Target, a bacterial DUF2508 family protein: MIFSGKKRNPPKREEFLKNALKETQKSFENAYKGLENVDDPDLIDLFIYEINAANLRYKVLLRDIKNSETGKT

Starting nanobody binder, numbered sequentially along the chain: EVQLVESGGGLVQAGGFLRLSCELRGSTLITINSAWFRQAPGKEREFVAGMVNFPFPAEFVKGRFTISRDNAKSTVYLQMSSLKPEDTAIYFCARALSSSGNRRGVFTFYWGRGTQVTVSS

This is the structural model for those sequences.
Amino acid sequence: MIFSGKKRNPPKREEFLKNALKETQKSFENAYKGLENVDDPDLIDLFIYEINAANLRYKVLLRDIKNSETGKT
Amino acid sequence: EVQLVESGGGLVQAGGFLRLSCELRGSTLITINSAWFRQAPGKEREFVAGMVNFPFPAEFVKGRFTISRDNAKSTVYLQMSSLKPEDTAIYFCARALSSSGNRRGVFTFYWGRGTQVTVSS
Repeated sequence: MIFSGKKRNPPKREEFLKNALKETQKSFENAYKGLENVDDPDLIDLFIYEINAANLRYKVLLRDIKNSETGKT
Repeated sequence: EVQLVESGGGLVQAGGFLRLSCELRGSTLITINSAWFRQAPGKEREFVAGMVNFPFPAEFVKGRFTISRDNAKSTVYLQMSSLKPEDTAIYFCARALSSSGNRRGVFTFYWGRGTQVTVSS
């Protein structure tokens, strides 16, 4: 984030979306890391639900990024 | 018995191509998600690419490796291109399946035994 002037520049929609994509990828990878050493069925379920949610979030974010690049918002 | 069987590894020159396969045997359960990991000697296992209904490559392989699937064959693929010596590792398939009995959870998670990929310079 680059701040300039009297007001802090709000994050541009594109920058916000790209940061959200980065966080989504991190959560996806962290959930797989959780599965490396787990035996507990509840934790296995938790991590697999997190993986699926993150993959869906990734898909939504990519769609929003493409729409932002084409100006269709 | 549920087994993940990887194949397609081998020795290849830098810049080359390989396609890894991960076949599910011993089950007709629905695959919930799939992933490829790799582990080089002396390093920790690292995520390469994953897929639920949409491919999600790790940033360091974006544009070079593509995860895909063929549901009729119960098989997940990793298409590898522009291979580099630093891609040398054992590649492991991982798949989450729906649990058929809902005995202790909704899902089960399996690792394959791995397939060696060696990229010579």

All structures and binding effects described here are computed predictions, not experimental measurements.

## Mutant 1: positions 54 and 56

Q: In the binder's CDR2, F54 packs against target Y58, K59 and L62 and makes a backbone hydrogen bond to N55, while F56 lies against target Q25, F28 and Y58. What follows from F to I at position 54 and F to Y at position 56?

A: The pair is predicted to stabilize the complex, so this mutant becomes the parent, the design that later substitutions build on. I54 keeps only target Y58, and Y56 only F28. The binder's framework gains contacts with target L35 and E36 and loses others. A better overall seating may explain the gain, but neither substitution can be credited alone.

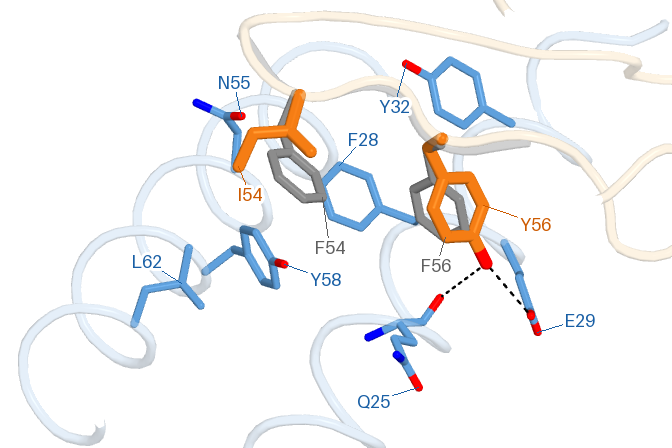
F to I at position 54 and F to Y at position 56, with old side chains gray, new ones orange, and target residues including F28 and Y58 blue. Only one of the repeated predictions is pictured each time, with dashes for its possible hydrogen bonds; the text goes by what most predictions agree on, which may be fewer bonds.

## Mutant 2: positions 53 and 107

Q: Binder N53 hydrogen-bonds to target N55. In CDR3, F107 packs on target D45, I48 and Y49, and its backbone bonds to D45. How do N to K at position 53 and F to Y at position 107 fare?

A: They are predicted to destabilize the complex greatly, and no reliable pose emerges. Lysine may be a poor replacement for a short amide, especially near target K59, but either substitution could be responsible.

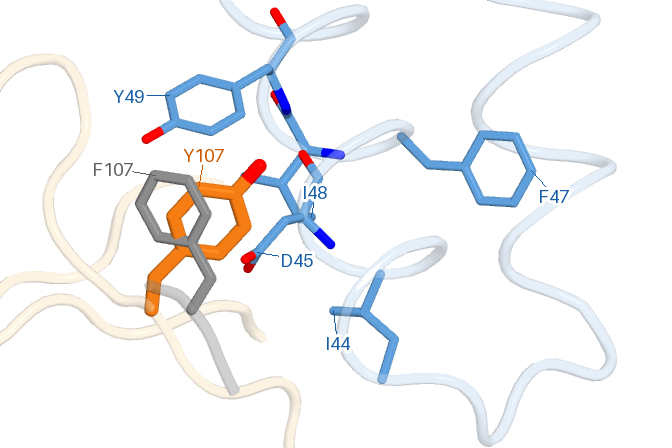
F to Y at position 107, overlaid on the parent's pose beside target D45, I48 and Y49.

## Mutant 3: positions 34 and 53

Q: Binder S34, in CDR1, grazes target Y32, and N53 bonds to target N55. What about S to V at position 34 with N to Y at position 53?

A: Strong destabilization is predicted, with no dependable placement of the binder. A bulky ring may be unable to reproduce the asparagine's hydrogen bond, though valine's share is unknown.

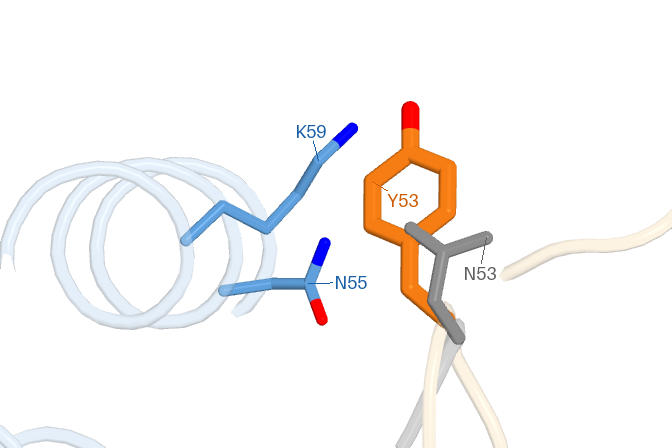
N to Y at position 53, overlaid on the parent's pose near target N55 and K59.

## Mutant 4: positions 34 and 50

Q: Binder S34 and G50 both brush target Y32. What is the effect of S to R at position 34 and G to A at position 50?

A: The complex is predicted to be far less stable, and its arrangement is uncertain. Both substitutions add bulk, which might crowd Y32 or disturb the nanobody's fold.

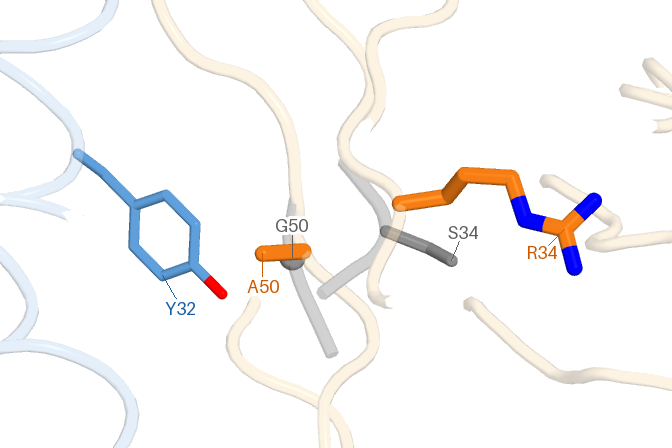
S to R at position 34 and G to A at position 50, overlaid on the parent's pose by target Y32.

## Mutant 5: positions 104 and 107

Q: Binder R104 rests on target P41, and F107 covers target D45, I48 and Y49. What do R to Q at position 104 and F to D at position 107 do?

A: Together they are predicted to destabilize the complex severely. Q104 only skims target Y49, D107 has no lasting contact, and binder V106 loses its hold on target D45 and Y49. The pair removes a positive charge and adds a negative one near acidic D45, which probably repels the loop.

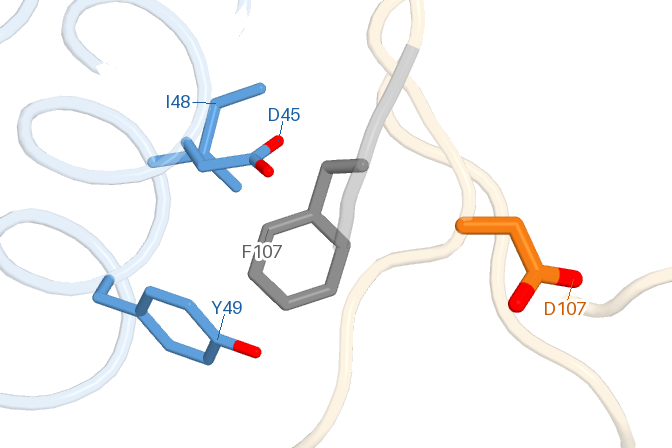
F to D at position 107, with target D45, I48 and Y49.

## Mutant 6: positions 34 and 105

Q: Binder S34 lightly touches target Y32, as G105 does target D45. What comes of S to D at position 34 and G to Y at position 105?

A: This mutant is predicted to destabilize the complex. Neither new side chain makes much contact. Binder F109 reaches target I44, but A96 leaves target I48 and V106 loses its backbone bond to D45. Replacing the flexible glycine may reshape CDR3.

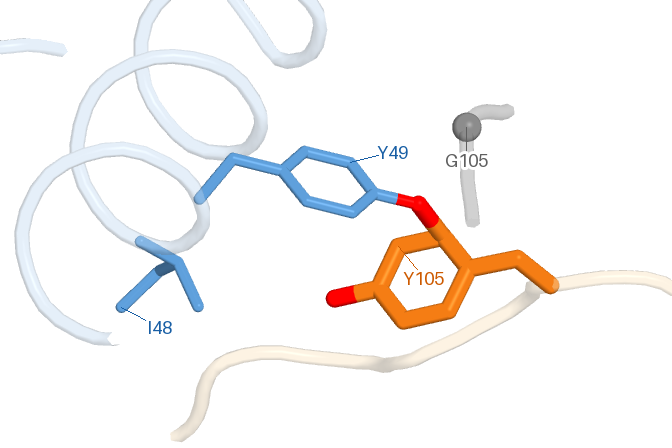
G to Y at position 105 near target I48 and Y49, with the parent overlaid on the new pose.

## Mutant 7: positions 56 and 109

Q: Binder Y56 packs against target F28, and F109 against target L35 and I48. How does the complex respond to Y to H at position 56 and F to D at position 109?

A: A large loss of stability is predicted, and the pose becomes unreliable. Placing a carboxylate against leucine and isoleucine is probably costly, and histidine offers F28 a smaller, more polar ring.

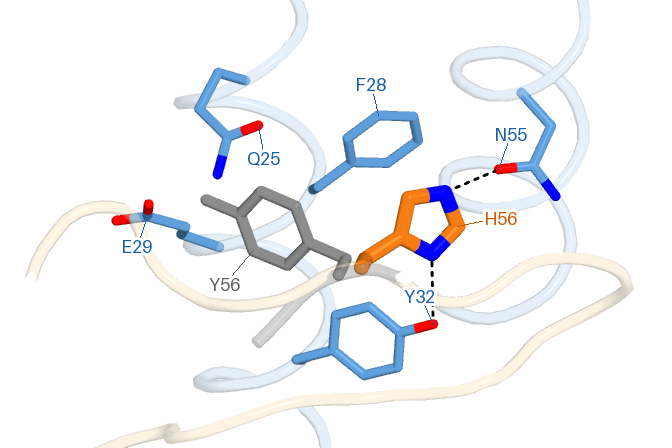
Y to H at position 56, with target Q25, F28 and Y32.

## Mutant 8: position 103

Q: Binder R103, in CDR3, has no consistent contact with the target. What happens with R to G at position 103?

A: It is predicted to destabilize the complex sharply. Glycine makes no steady contact either, but binder V106 loses target D45 and Y49, while F109 gains I44. The effect seems indirect: arginine may support the loop's shape or complement the acidic surface nearby.

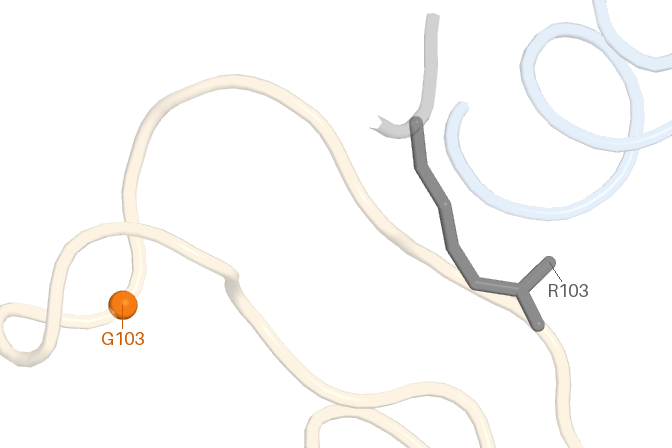
R to G at position 103, with the parent overlaid on the new pose and no target residue near enough to draw.

## Mutant 9: position 107

Q: Binder F107 sits on target D45, I48 and Y49. What does F to Y at position 107 do alone?

A: The prediction is a greatly destabilized complex without a trustworthy pose. The added hydroxyl may be hard to accommodate in the parent's loop conformation. This substitution could by itself account for mutant 2.

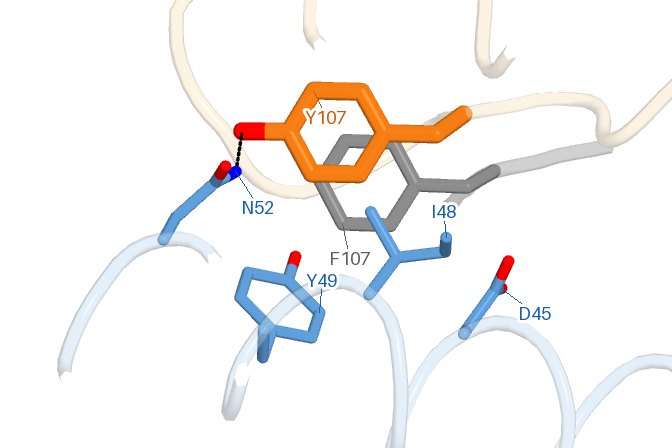
F to Y at position 107, with target D45, I48, Y49 and N52.

## Mutant 10: position 107

Q: At the same site on target D45, I48 and Y49, what is the result of F to W at position 107 of the binder?

A: Tryptophan is also predicted to destabilize the complex heavily, leaving the pose unresolved. Its double ring may be too large, suggesting that aromatic character is not enough here.

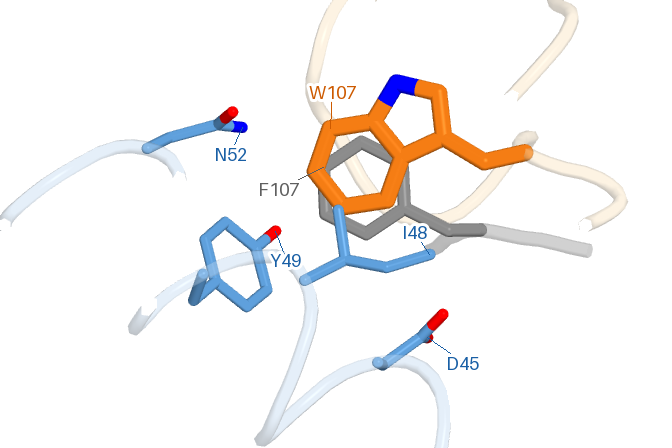
F to W at position 107, with target D45, I48, Y49 and N52.

## Mutant 11: positions 106 and 107

Q: Binder V106 and F107 both make backbone bonds to target D45 and pack on D45 and Y49, with F107 also on I48. What about V to P at position 106 plus F to Y at position 107?

A: Destabilization is predicted, though less than for tyrosine alone. Y107 keeps phenylalanine's contacts, so proline may set the loop in a shape that admits the hydroxyl. However, proline has no backbone NH to donate, and P106 hardly meets target D45.

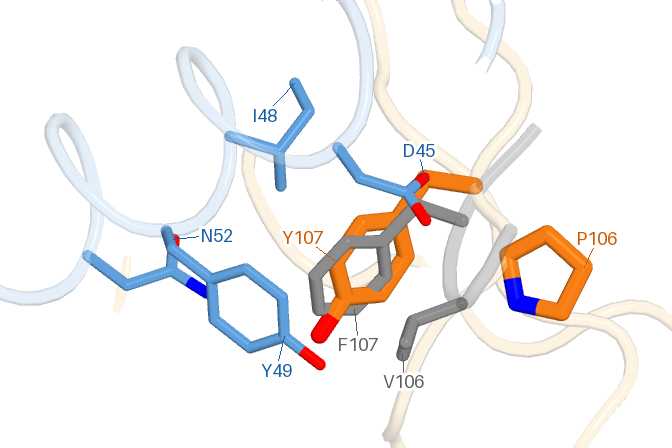
V to P at position 106 and F to Y at position 107, with target D45, I48 and Y49.

## Mutant 12: positions 50 and 54

Q: Binder G50 grazes target Y32, and I54 packs on target Y58. How do G to A at position 50 and I to L at position 54 turn out?

A: They are predicted to make the complex much less stable, with no convincing pose. Mutant 4 shares the alanine, hinting that position 50 has little room, but it is never tested alone.

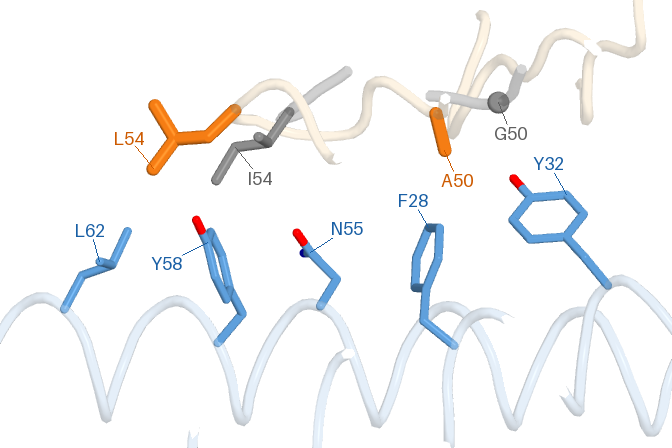
G to A at position 50 and I to L at position 54, with target Y32, N55 and Y58.

## Mutant 13: position 33

Q: In the parent, binder N33 in CDR1 makes only glancing contact with target Y32, I48 and I51. What follows from N to L at position 33?

A: Leucine is predicted to stabilize the complex, and this mutant becomes the parent. L33 packs against target I48 and I51, whose nonpolar side chains likely suit it better than an amide. Binder V52 gains target N52, and I54 gains K59 and a backbone bond to N55, although F109 loses I48.

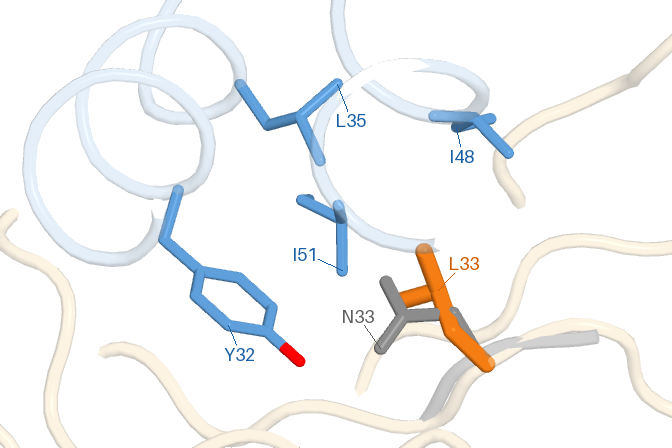
N to L at position 33, with target Y32, L35, I48 and I51.

## Mutant 14: position 54

Q: Binder I54 now packs on target Y58 and K59 and bonds to N55 through its backbone. What does I to S at position 54 do?

A: A less stable complex is predicted. S54 merely brushes target N55 and K59, and the binder loses the bond from N53 to target N55 and the salt bridge from R104 to target D42. Serine is probably too small and polar to cover Y58.

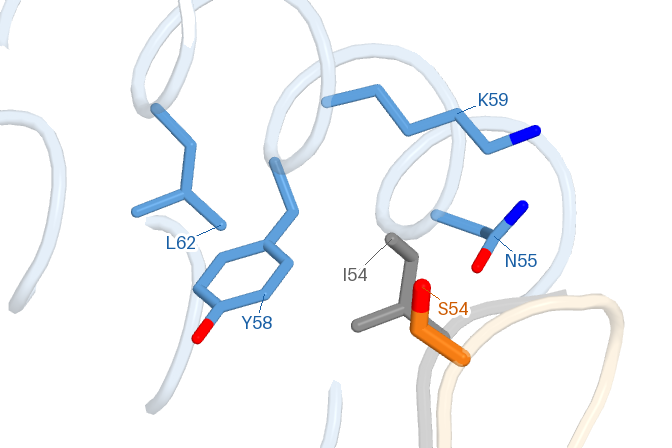
I to S at position 54, with target N55, Y58, K59 and L62.

## Mutant 15: positions 105 and 107

Q: Binder G105 skims target D45, while F107 bonds to it and packs on D45, I48 and Y49. What is the effect of G to S at position 105 and F to L at position 107?

A: The pair is predicted to destabilize the complex strongly. L107 retains target I48 and Y49 but loses D45, and S105 scarcely reaches Y49. Binder R104 loses target P41 and D42, suggesting that the loop has shifted.

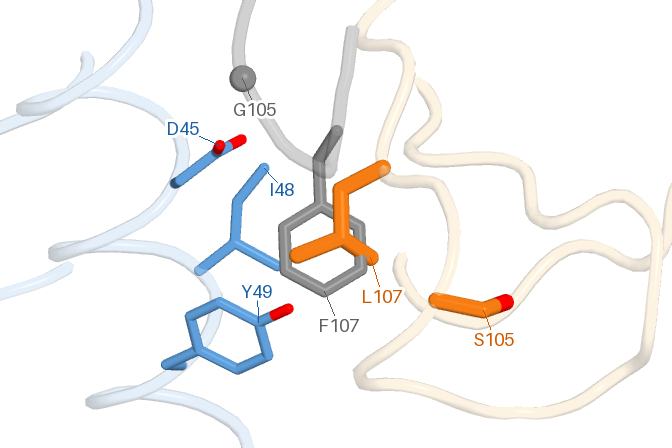
G to S at position 105 and F to L at position 107, with target D45, I48 and Y49.

## Mutant 16: position 54

Q: Binder I54 lies against target Y58 and K59. How does I to R at position 54 fare?

A: Severe destabilization is predicted, and the binder cannot be placed with confidence. Arginine may be repelled by K59 while giving up compact nonpolar packing on Y58.

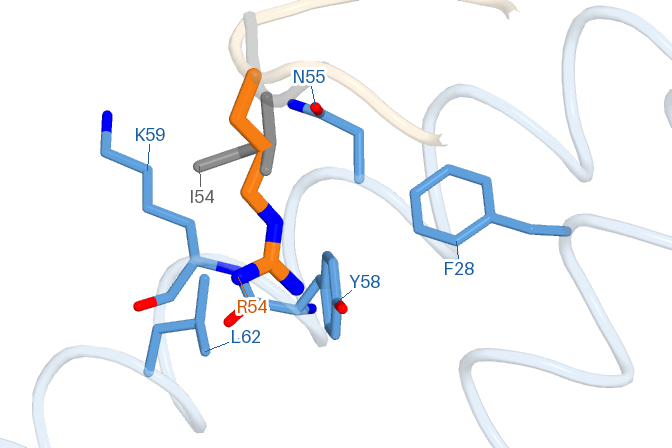
I to R at position 54, overlaid on the parent's pose near target Y58, K59 and L62.

## Mutant 17: positions 105 and 107

Q: Binder G105 lies lightly against target D45, and F107 spans D45, I48 and Y49. What comes of G to L at position 105 with F to L at position 107?

A: These are predicted to destabilize the complex greatly. L105 only grazes target Y49, and L107 keeps I48 and Y49. Binder V106 and L107 lose their backbone bonds to target D45, and R104 loses P41 and D42. Nonpolar packing alone apparently cannot replace these polar contacts.

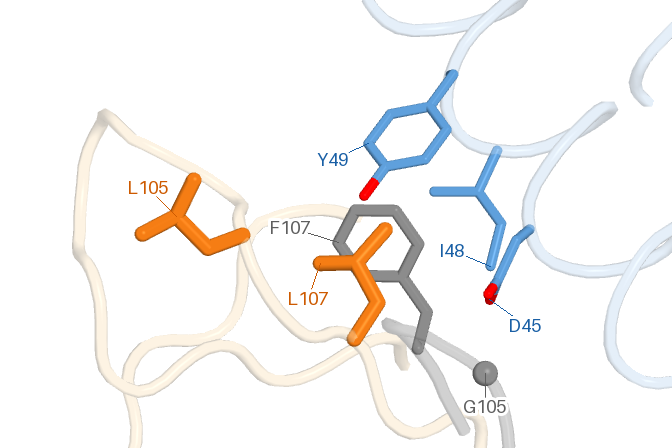
G to L at position 105 and F to L at position 107, with target D45, I48 and Y49.

## What the target wants

The best design is mutant 13, carrying N to L at position 33, F to I at position 54 and F to Y at position 56. It is predicted to form a far more stable complex than the starting design, with a confidently modelled interface.

Final sequence: EVQLVESGGGLVQAGGFLRLSCELRGSTLITILSAWFRQAPGKEREFVAGMVNIPYPAEFVKGRFTISRDNAKSTVYLQMSSLKPEDTAIYFCARALSSSGNRRGVFTFYWGRGTQVTVSS

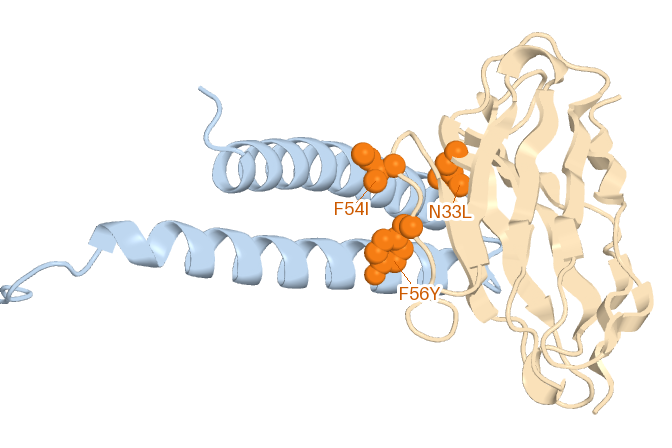
The final complex, with the target pale blue, the binder pale orange and the substituted side chains as orange spheres.

The predictions favor nonpolar side chains on the target's helical face: binder L33 on target I48 and I51, F107 on I48 and Y49, F109 on L35, and I54 on Y58 and K59. Binder Y56 adds a ring against target F28 and Y32, and framework F37 and F47 cover the stretch around target Y32, L35 and E36.

They also favor keeping the polar anchors: binder N53 to target N55, R104 to target D42, and the backbone of V106 and F107 to target D45. Binder R103 appears to matter even without steady contact.

The predictions disfavor tyrosine or tryptophan at binder position 107, serine or arginine at 54, and glycine at 103. With less certainty, because these occur only in pairs, they argue against leucine at 107, aspartate at 107 or 109, and replacing S34, G50, N53 or G105.